Client: The target is a sulfurtransferase TusA family protein from Cellvibrio.

Target sequence: MKDQEAGIPAALKVVESAAALNCPVNLEVDARQLACPLPLLKAKQGLRALAVGELLRVWSTDAGSLKDFVSFAHITGQVLEGFYGQDGYYCFLIRKQS

Starting antibody Fv, numbered sequentially along each chain: VH: QVQLQQSDAELVKPGASVKISCKASGYDLTESLVHWVKQKPEQGLEWIGYILEVLGLIKYNEKFKGKATLTADKSSSTAYMQLNSLTSEDSAVYFCKMNSYGYWGQGTTLTVSS VL: DIVMTQSQKFMSTSLGNRVSVTCKASQNVGKLVAWFQQKPGQSPKTLIYSASNRHSGVPDRFTGSGSGTDFTLTINNVQSEDLAEYFCQQSNGYPRTFGGGTKLEIK

Folding the sequences together gives this model.
Amino acid sequence: MKDQEAGIPAALKVVESAAALNCPVNLEVDARQLACPLPLLKAKQGLRALAVGELLRVWSTDAGSLKDFVSFAHITGQVLEGFYGQDGYYCFLIRKQS
Amino acid sequence: QVQLQQSDAELVKPGASVKISCKASGYDLTESLVHWVKQKPEQGLEWIGYILEVLGLIKYNEKFKGKATLTADKSSSTAYMQLNSLTSEDSAVYFCKMNSYGYWGQGTTLTVSS
Amino acid sequence: DIVMTQSQKFMSTSLGNRVSVTCKASQNVGKLVAWFQQKPGQSPKTLIYSASNRHSGVPDRFTGSGSGTDFTLTINNVQSEDLAEYFCQQSNGYPRTFGGGTKLEIK
Repeated sequence: MKDQEAGIPAALKVVESAAALNCPVNLEVDARQLACPLPLLKAKQGLRALAVGELLRVWSTDAGSLKDFVSFAHITGQVLEGFYGQDGYYCFLIRKQS
Repeated sequence: QVQLQQSDAELVKPGASVKISCKASGYDLTESLVHWVKQKPEQGLEWIGYILEVLGLIKYNEKFKGKATLTADKSSSTAYMQLNSLTSEDSAVYFCKMNSYGYWGQGTTLTVSS
Repeated sequence: DIVMTQSQKFMSTSLGNRVSVTCKASQNVGKLVAWFQQKPGQSPKTLIYSASNRHSGVPDRFTGSGSGTDFTLTINNVQSEDLAEYFCQQSNGYPRTFGGGTKLEIK
């Protein structure tokens, strides 16, 4: 099983989908061209401003973003509902749980 | 529990501008998603827009673009709404509201009188 | 724009009764509906957020339910202080939009 994304636990059920590009969201955060840790910091600030059940989309070009956002969602109990990545770009859908 | 503190009622002439403030004791509103809402007597509520200053994010209802300008000041932890080119249609009570906590301001009554 | 419709503008009830205020969204808004209470001469007060979560300090006789397009605020054991107007609001899309309000009278 060489194709499983490193650092993503099987129990998270995170699936890459192009639907993440156009899903309606409550807040859109553009962190492209920002280096670690700024994409995660901006995502934290966005989620703090959202009410429970609201959805955040974050854009990033940082190479470590997928691992960072998977870890963040796991540690904080937020839900990473989806992501999409192409060469050089990622977006993440994060739902505020708490 | 917490009620946001807004500036006092305004009586102004057509064509003027006003700036309404919104502040919350113990909160830095530049780190909150702050909504602004209009209510005319015996009418519904209209969403004007939001500001999340810490991320530089502002969104307006298209109906209020050019009428309202949303700002916030980090040094005073205060959110503001400026209304320009006032007419009698702008006479209303205006509220600020924090998104994540659901706290409302007490309202600021604006009367535009010719 | 997402239209929020409260089909009853006025409702009358007696102390101790149960009353339900309904709100219909013109499209699926998930659970992203809040309910507000506005007493005469006062600012709105948040009762319910995310369809069913009570805001801090709200008595448990207020309950919210629904998802998708149909939402209900239920007031059990209506008290005299519940004389107010009740508004729903969706936060699924922008602009955020409110229902037209339901005024509750207590006989």

Consultant: Every structure and effect described here comes from a computational prediction, not a measurement.

Client: What does light Leu32→Met + light Tyr94→Phe do?

Consultant: It ranks lower than the start, which stays the running best. In CDR-L1, Met32 lies against target Asn26, whereas leucine rests on target Gly53 and Glu54. In CDR-L3, Phe94 lacks the hydroxyl of tyrosine and loses the hydrogen bond to the target's Asn26 backbone. Light Arg96 picks up a bond to that backbone but gives up its salt bridge with target Glu54.

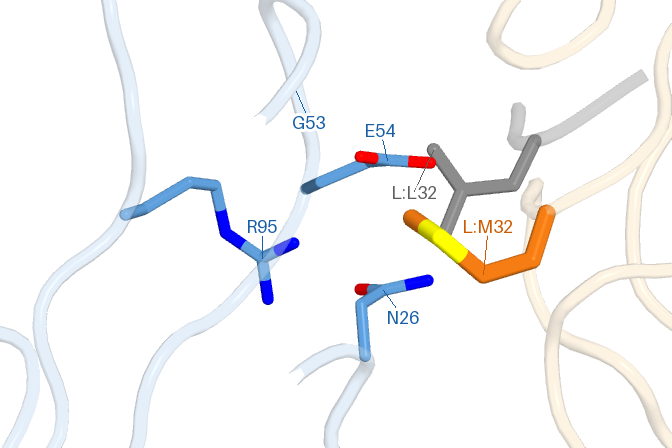
Light Leu32→Met is shown near target Asn26, Gly53, Glu54 and Arg95, with the old side chain gray, the new one orange and the target's residues blue. The close-ups each come from a single predicted structure, whose polar contacts are dashed; the text follows the consensus of the predictions, so the two can differ.

Client: And heavy Leu52→Val + light Ser91→Tyr?

Consultant: The calculation strongly disfavors the pair, and no reliable binding arrangement emerges. Heavy Leu52 normally contacts target Leu27 and Ala49, while light Ser91 hydrogen-bonds to target Asn26 and Glu54. Valine may be too short, tyrosine too bulky, or both.

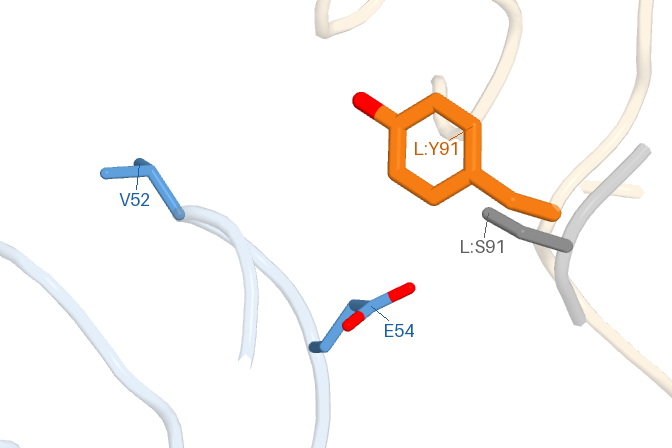
Light Ser91→Tyr is drawn with target Val52 and Glu54.

Client: What about heavy Tyr101→Asp + light Asn92→Tyr?

Consultant: Predicted binding is improved, and this becomes the running best. Light Asn92 only grazes target Val25 and Asn26, but Tyr92 settles against target Pro24, and aromatic rings generally pair well with proline. Heavy position 101 has no consistent target contact before or after. The new ring is the visible explanation, though this step cannot separate the two substitutions.

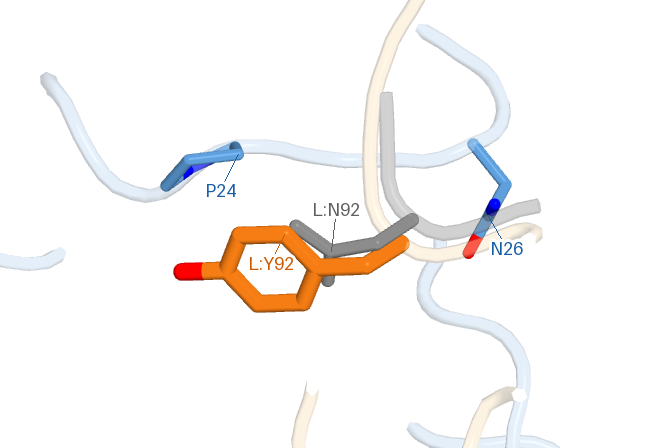
Light Asn92→Tyr appears beside target Pro24 and Asn26.

Client: How does heavy Leu57→Ile compare with that?

Consultant: It ranks about level, so leucine stays. In CDR-H2, Ile57 makes firmer contact with target Leu27, and hydrogen bonds to the target backbone appear elsewhere. However, the light chain loses some packing and its Arg96 salt bridge, so gains and losses may cancel.

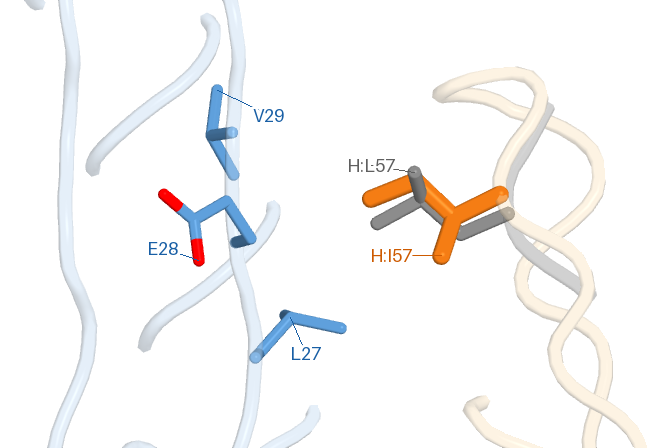
Heavy Leu57→Ile is shown with target Leu27, Glu28 and Val29.

Client: What happens with heavy Leu33→Phe + light Leu32→Asn?

Consultant: Predicted binding is sharply reduced, and the placement on the target becomes uncertain. Heavy Leu33, in CDR-H1, sits against target Leu27, where a rigid ring may not fit. Light Asn32 also puts a polar group where leucine covers target Gly53 and Glu54. Either could be responsible.

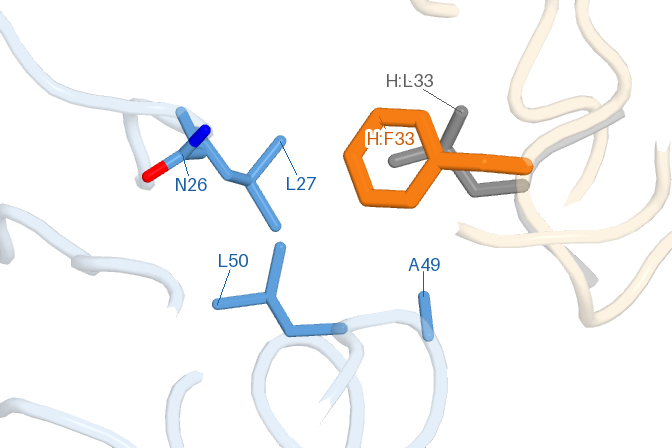
Heavy Leu33→Phe is drawn among target Asn26, Leu27, Ala49 and Leu50.

Client: And heavy Leu55→Val + light Ser50→Ala?

Consultant: This ranks far lower, and the antibody shifts on the target. Heavy Val55 still reaches Lys42 and Gln45 on the target helix. Light Ala50, with no hydroxyl, loses the hydrogen bond to the target's Val52 backbone, and light Leu32 and Tyr94 lose packing. That bond may help hold the antibody in place, although the shorter valine could also contribute.

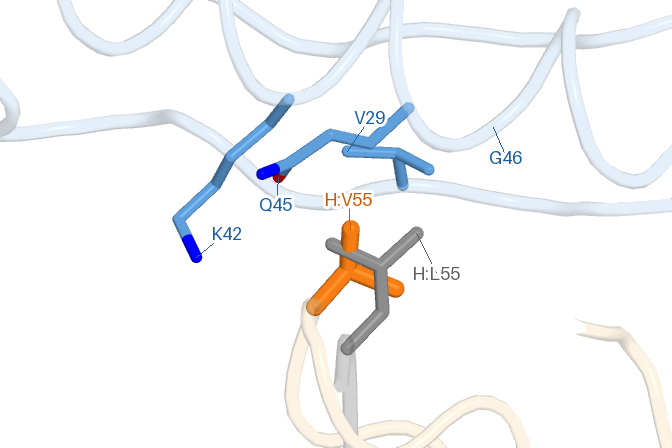
Heavy Leu55→Val is shown by target Val29, Lys42, Gln45 and Gly46.

Client: What about heavy Leu33→Tyr alone?

Consultant: It is heavily disfavored by the calculation, with no dependable model of the complex. Here a single substitution is enough. Together with the phenylalanine result, it suggests that the space beside target Leu27 suits leucine but cannot take an aromatic ring.

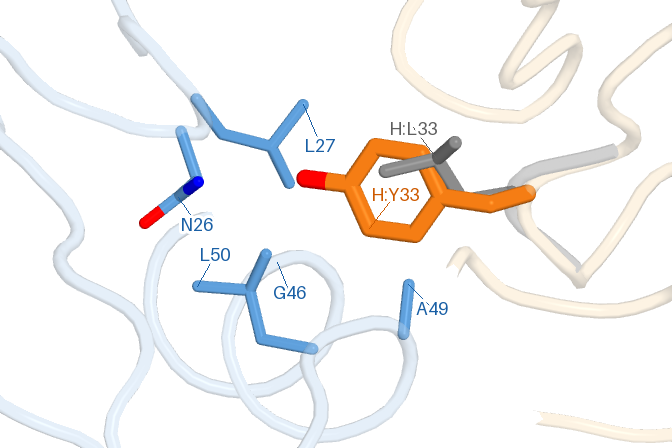
Heavy Leu33→Tyr is laid onto the earlier design's pose, with target Asn26, Leu27, Gly46, Ala49 and Leu50.

Client: How does light Tyr92→Leu + light Tyr94→Phe fare?

Consultant: Predicted binding is reduced. Light Leu92 keeps the contact with target Pro24, but light Phe94 again loses its hold on target Asn26. Heavy Tyr50 gains a bond to that residue's backbone, while the light Arg96 salt bridge disappears. Both steps containing Phe94 rank lower, which points to the missing hydroxyl without isolating it.

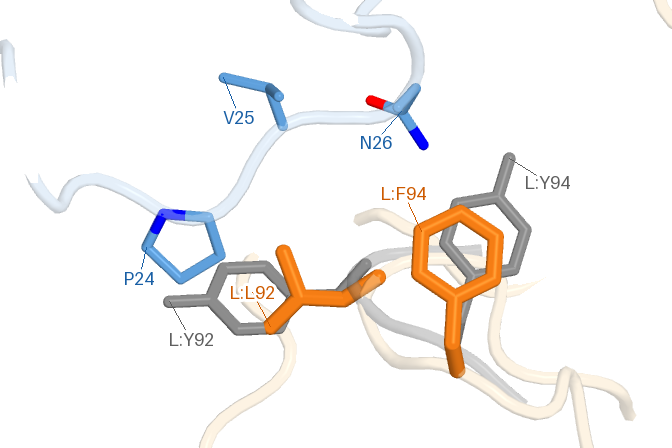
Light Tyr94→Phe and Tyr92→Leu are drawn with target Pro24, Val25 and Asn26.

Client: And light Asn53→Leu?

Consultant: The calculation favors it, making this the running best. In CDR-L2, asparagine merely brushes target Val52, whereas leucine packs against it. Covering a nonpolar loop residue with a nonpolar side chain is the likely benefit. Heavy Val54 also gains contact with target Gln45.

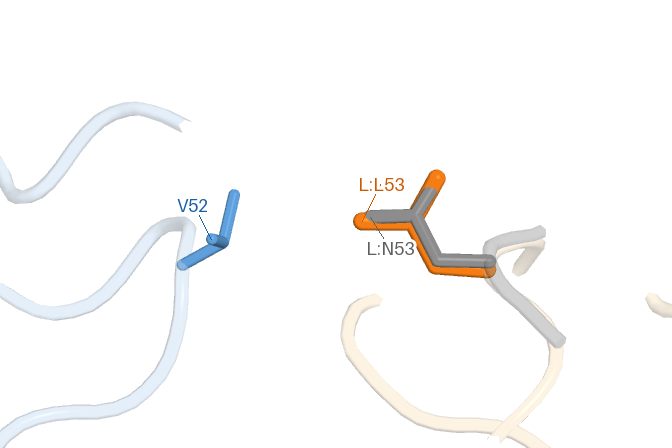
Light Asn53→Leu is shown next to target Val52.

Client: What does heavy Tyr50→Leu do?

Consultant: It ranks lower, so tyrosine stays. The CDR-H2 ring lies against target Leu27, but leucine finds no lasting contact, and heavy Leu33 and Leu52 lose touch with that target residue too. Light Tyr49 gains contacts at target Ala51 and Val52, apparently not enough to compensate.

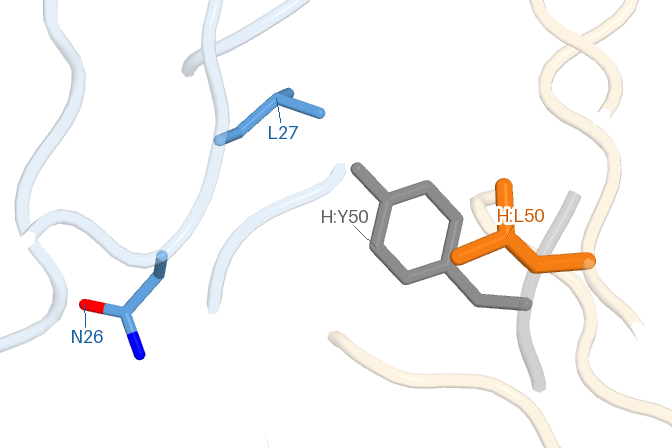
Heavy Tyr50→Leu appears with target Asn26 and Leu27.

Client: What about light Leu32→Gly + light Arg96→Tyr?

Consultant: Predicted binding is essentially unchanged, and the pair is not kept. Light Gly32 gives up the packing on target Gly53 and Glu54, and light Tyr96 cannot form the salt bridge with the latter. Heavy Ser100 and light Tyr49 gain contact with target Ala51, but the contacts do not fully explain the tolerance. The salt bridge seems dispensable in this combination.

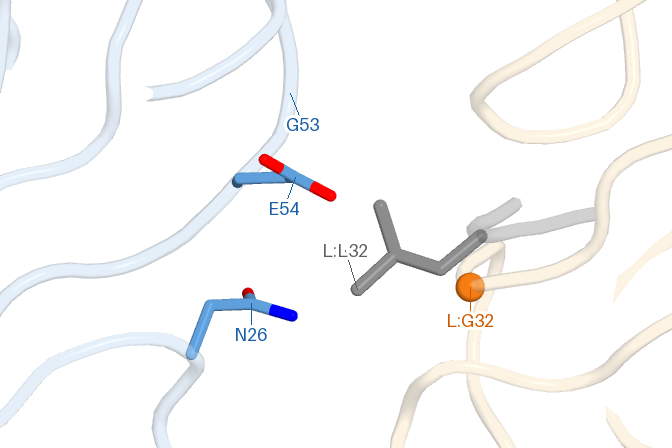
Light Leu32→Gly is drawn near target Asn26, Gly53 and Glu54.

Client: And light Leu32→Gly + light Ser91→Ile?

Consultant: This pairing is disfavored by the calculation. Light Gly32 again loses its target contact, while light Ile91 keeps the hydrogen bond to target Asn26, which uses the antibody's backbone. Since the glycine is tolerated in the previous step, the bulkier isoleucine is a suspect, though the differing partner substitutions leave that uncertain.

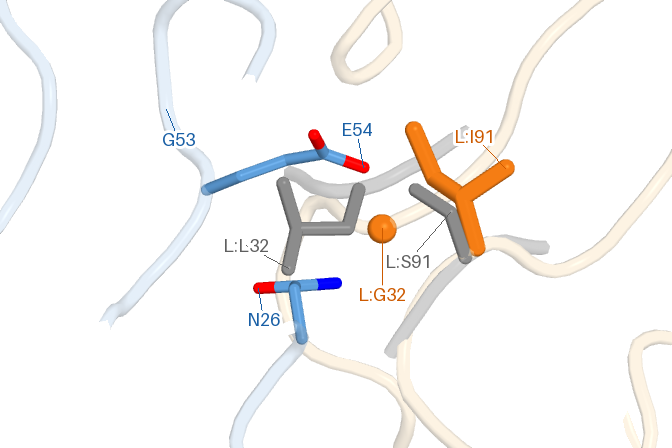
Light Ser91→Ile and Leu32→Gly are shown with target Asn26, Gly53 and Glu54.

Client: How about heavy Tyr50→Arg + heavy Leu55→Arg?

Consultant: The design ranks much lower and has no convincing placement on the target. Both substitutions put positive charge into packing positions: heavy 50 faces nonpolar target Leu27, and heavy 55 faces target Gln45 and the already positive Lys42. Charge burial and repulsion are both plausible causes.

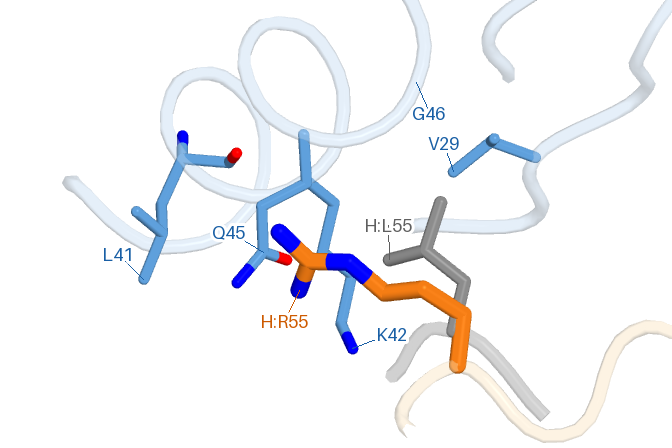
Heavy Leu55→Arg is laid onto the earlier design's pose, with target Val29, Leu41, Lys42, Gln45 and Gly46.

Client: What comes of heavy Ser100→Tyr + light Tyr49→Phe?

Consultant: Predicted binding is greatly reduced. In CDR-H3, Ser100 contacts target Leu50 and hydrogen-bonds to the target's Arg48 backbone. Tyrosine adds contact with target Ala51 but loses that bond. Light Phe49, in the framework, loosens its contact with target Val52. The large ring may sit poorly at the end of the target helix, but the two effects are not separated.

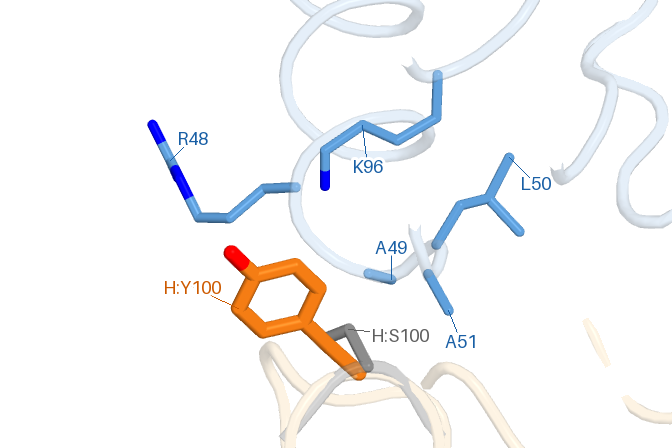
Heavy Ser100→Tyr is drawn with target Arg48, Ala49, Leu50, Ala51 and Lys96.

Client: And light Tyr49→Gln + light Gly93→Asn?

Consultant: This ranks higher and becomes the running best. Light Gln49 only skims target Ala51 and Val52, giving up tyrosine's packing. Light Asn93, in CDR-L3, reaches target Pro24, where glycine has no side chain to offer. That contact may account for the gain, though neither substitution is tested alone.

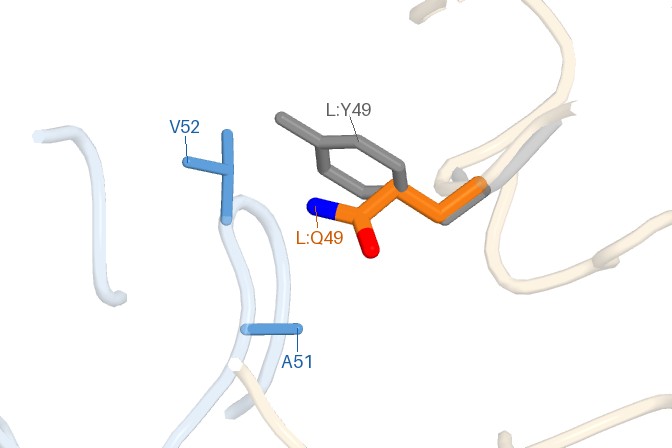
Light Tyr49→Gln is shown beside target Ala51 and Val52.

Client: What about heavy Leu55→Tyr + light Tyr92→Phe?

Consultant: The calculation disfavors it by a wide margin, and the complex cannot be modelled with confidence. Light Phe92 retains a ring that could meet target Pro24, so suspicion falls more on the bulk of heavy Tyr55 against target Lys42 and Gln45. Valine, arginine and tyrosine there all accompany large drops, though always with a second substitution.

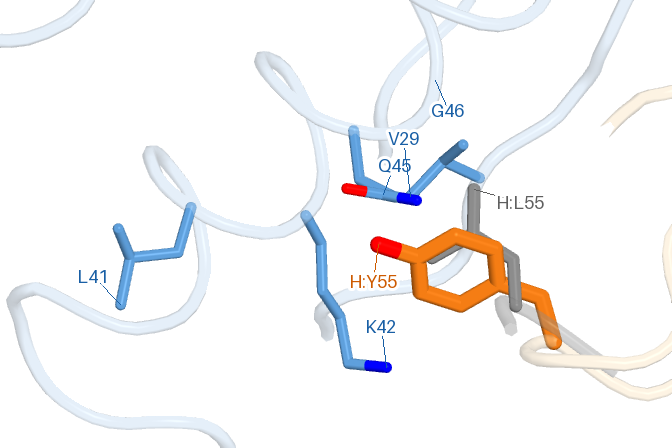
Heavy Leu55→Tyr is laid onto the earlier design's pose, with target Val29, Leu41, Lys42, Gln45 and Gly46.

Client: And heavy Glu31→Val + heavy Asn99→Phe?

Consultant: It ranks far lower, with the antibody displaced. Heavy Val31 gains contact with target Arg48. In CDR-H3, Phe99 rests on target Ala49 but cannot replace asparagine's hydrogen bonds to that residue's backbone and to target Glu54. Heavy Ser100 also leaves target Leu50. Trading those polar bonds for nonpolar bulk is the likeliest cause.

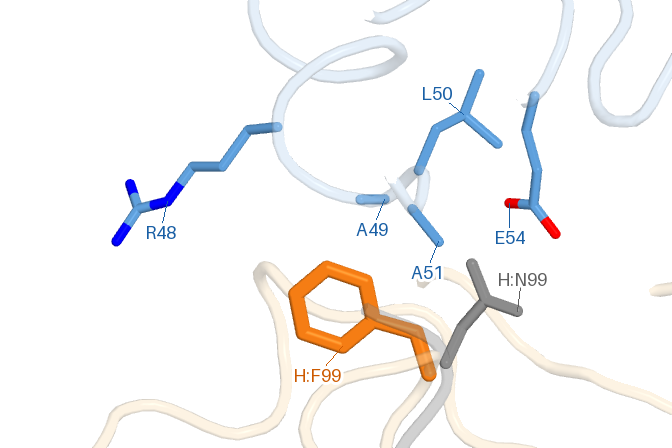
Heavy Asn99→Phe is drawn with target Arg48, Ala49, Leu50, Ala51 and Glu54.

Client: What does heavy Tyr50→Gly + light Arg96→Lys do?

Consultant: Predicted binding is about the same, so the running best stands. Light Lys96 preserves the salt bridge with target Glu54, while heavy Gly50 and Leu33 lose contact with target Leu27. The contacts do not explain why glycine is tolerated here when leucine ranks lower, but the ring at heavy 50 is evidently not always needed.

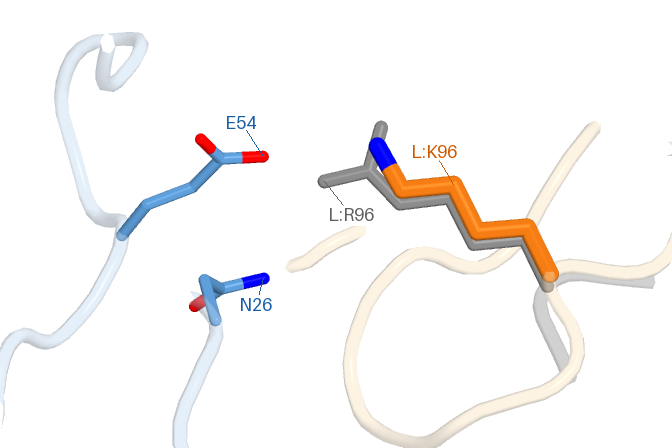
Light Arg96→Lys is shown with target Asn26 and Glu54.

Client: Which design is best overall?

Consultant: The one carrying heavy Tyr101→Asp + light Tyr49→Gln + light Asn53→Leu + light Asn92→Tyr + light Gly93→Asn. It ranks far higher than the start, and its interface is predicted with confidence.

Final sequence: VH: QVQLQQSDAELVKPGASVKISCKASGYDLTESLVHWVKQKPEQGLEWIGYILEVLGLIKYNEKFKGKATLTADKSSSTAYMQLNSLTSEDSAVYFCKMNSDGYWGQGTTLTVSS VL: DIVMTQSQKFMSTSLGNRVSVTCKASQNVGKLVAWFQQKPGQSPKTLIQSASLRHSGVPDRFTGSGSGTDFTLTINNVQSEDLAEYFCQQSYNYPRTFGGGTKLEIK

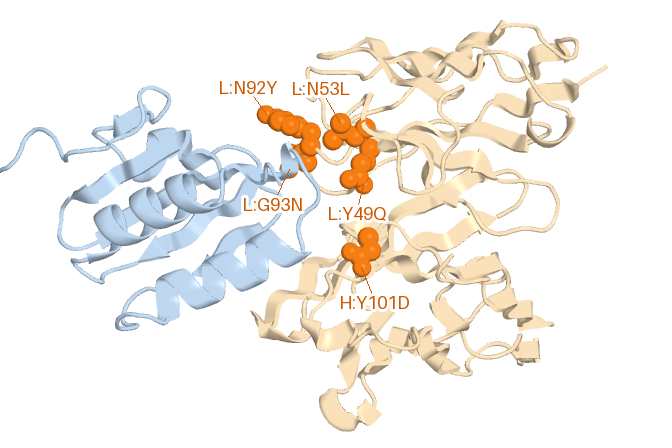
The whole final complex is shown with the target pale blue, the binder pale orange and side chains that differ from the start as orange spheres.

Client: So what does this target want from a binder?

Consultant: The predictions favor keeping the heavy chain's contacts and extending the light chain's. Heavy Leu33 and Leu52 supply aliphatic packing on target Leu27, joined by heavy Tyr50, while heavy Val54 and Leu55 lie along the target helix. Small polar side chains suit heavy Asn99, which bonds to target Ala49 and Glu54, and its neighbor Ser100. Light Ser50 and Tyr94 offer hydroxyls to the target backbone at Val52 and Asn26, and light 91 seems best left small.

The gains come with better coverage of two target loops: nonpolar light Leu53 on target Val52, and light Tyr92 and Asn93 on target Pro24. Only the leucine's benefit is isolated. Heavy 50 and 57 and light 32 and 96 tolerate some substitutions, depending on context.

The predictions argue most directly against an aromatic ring at heavy 33, and against leucine at heavy 50. On the evidence of paired substitutions, they also discourage replacing heavy Leu55, putting large rings at heavy 99 or 100, and removing the hydroxyls that reach the target's backbone.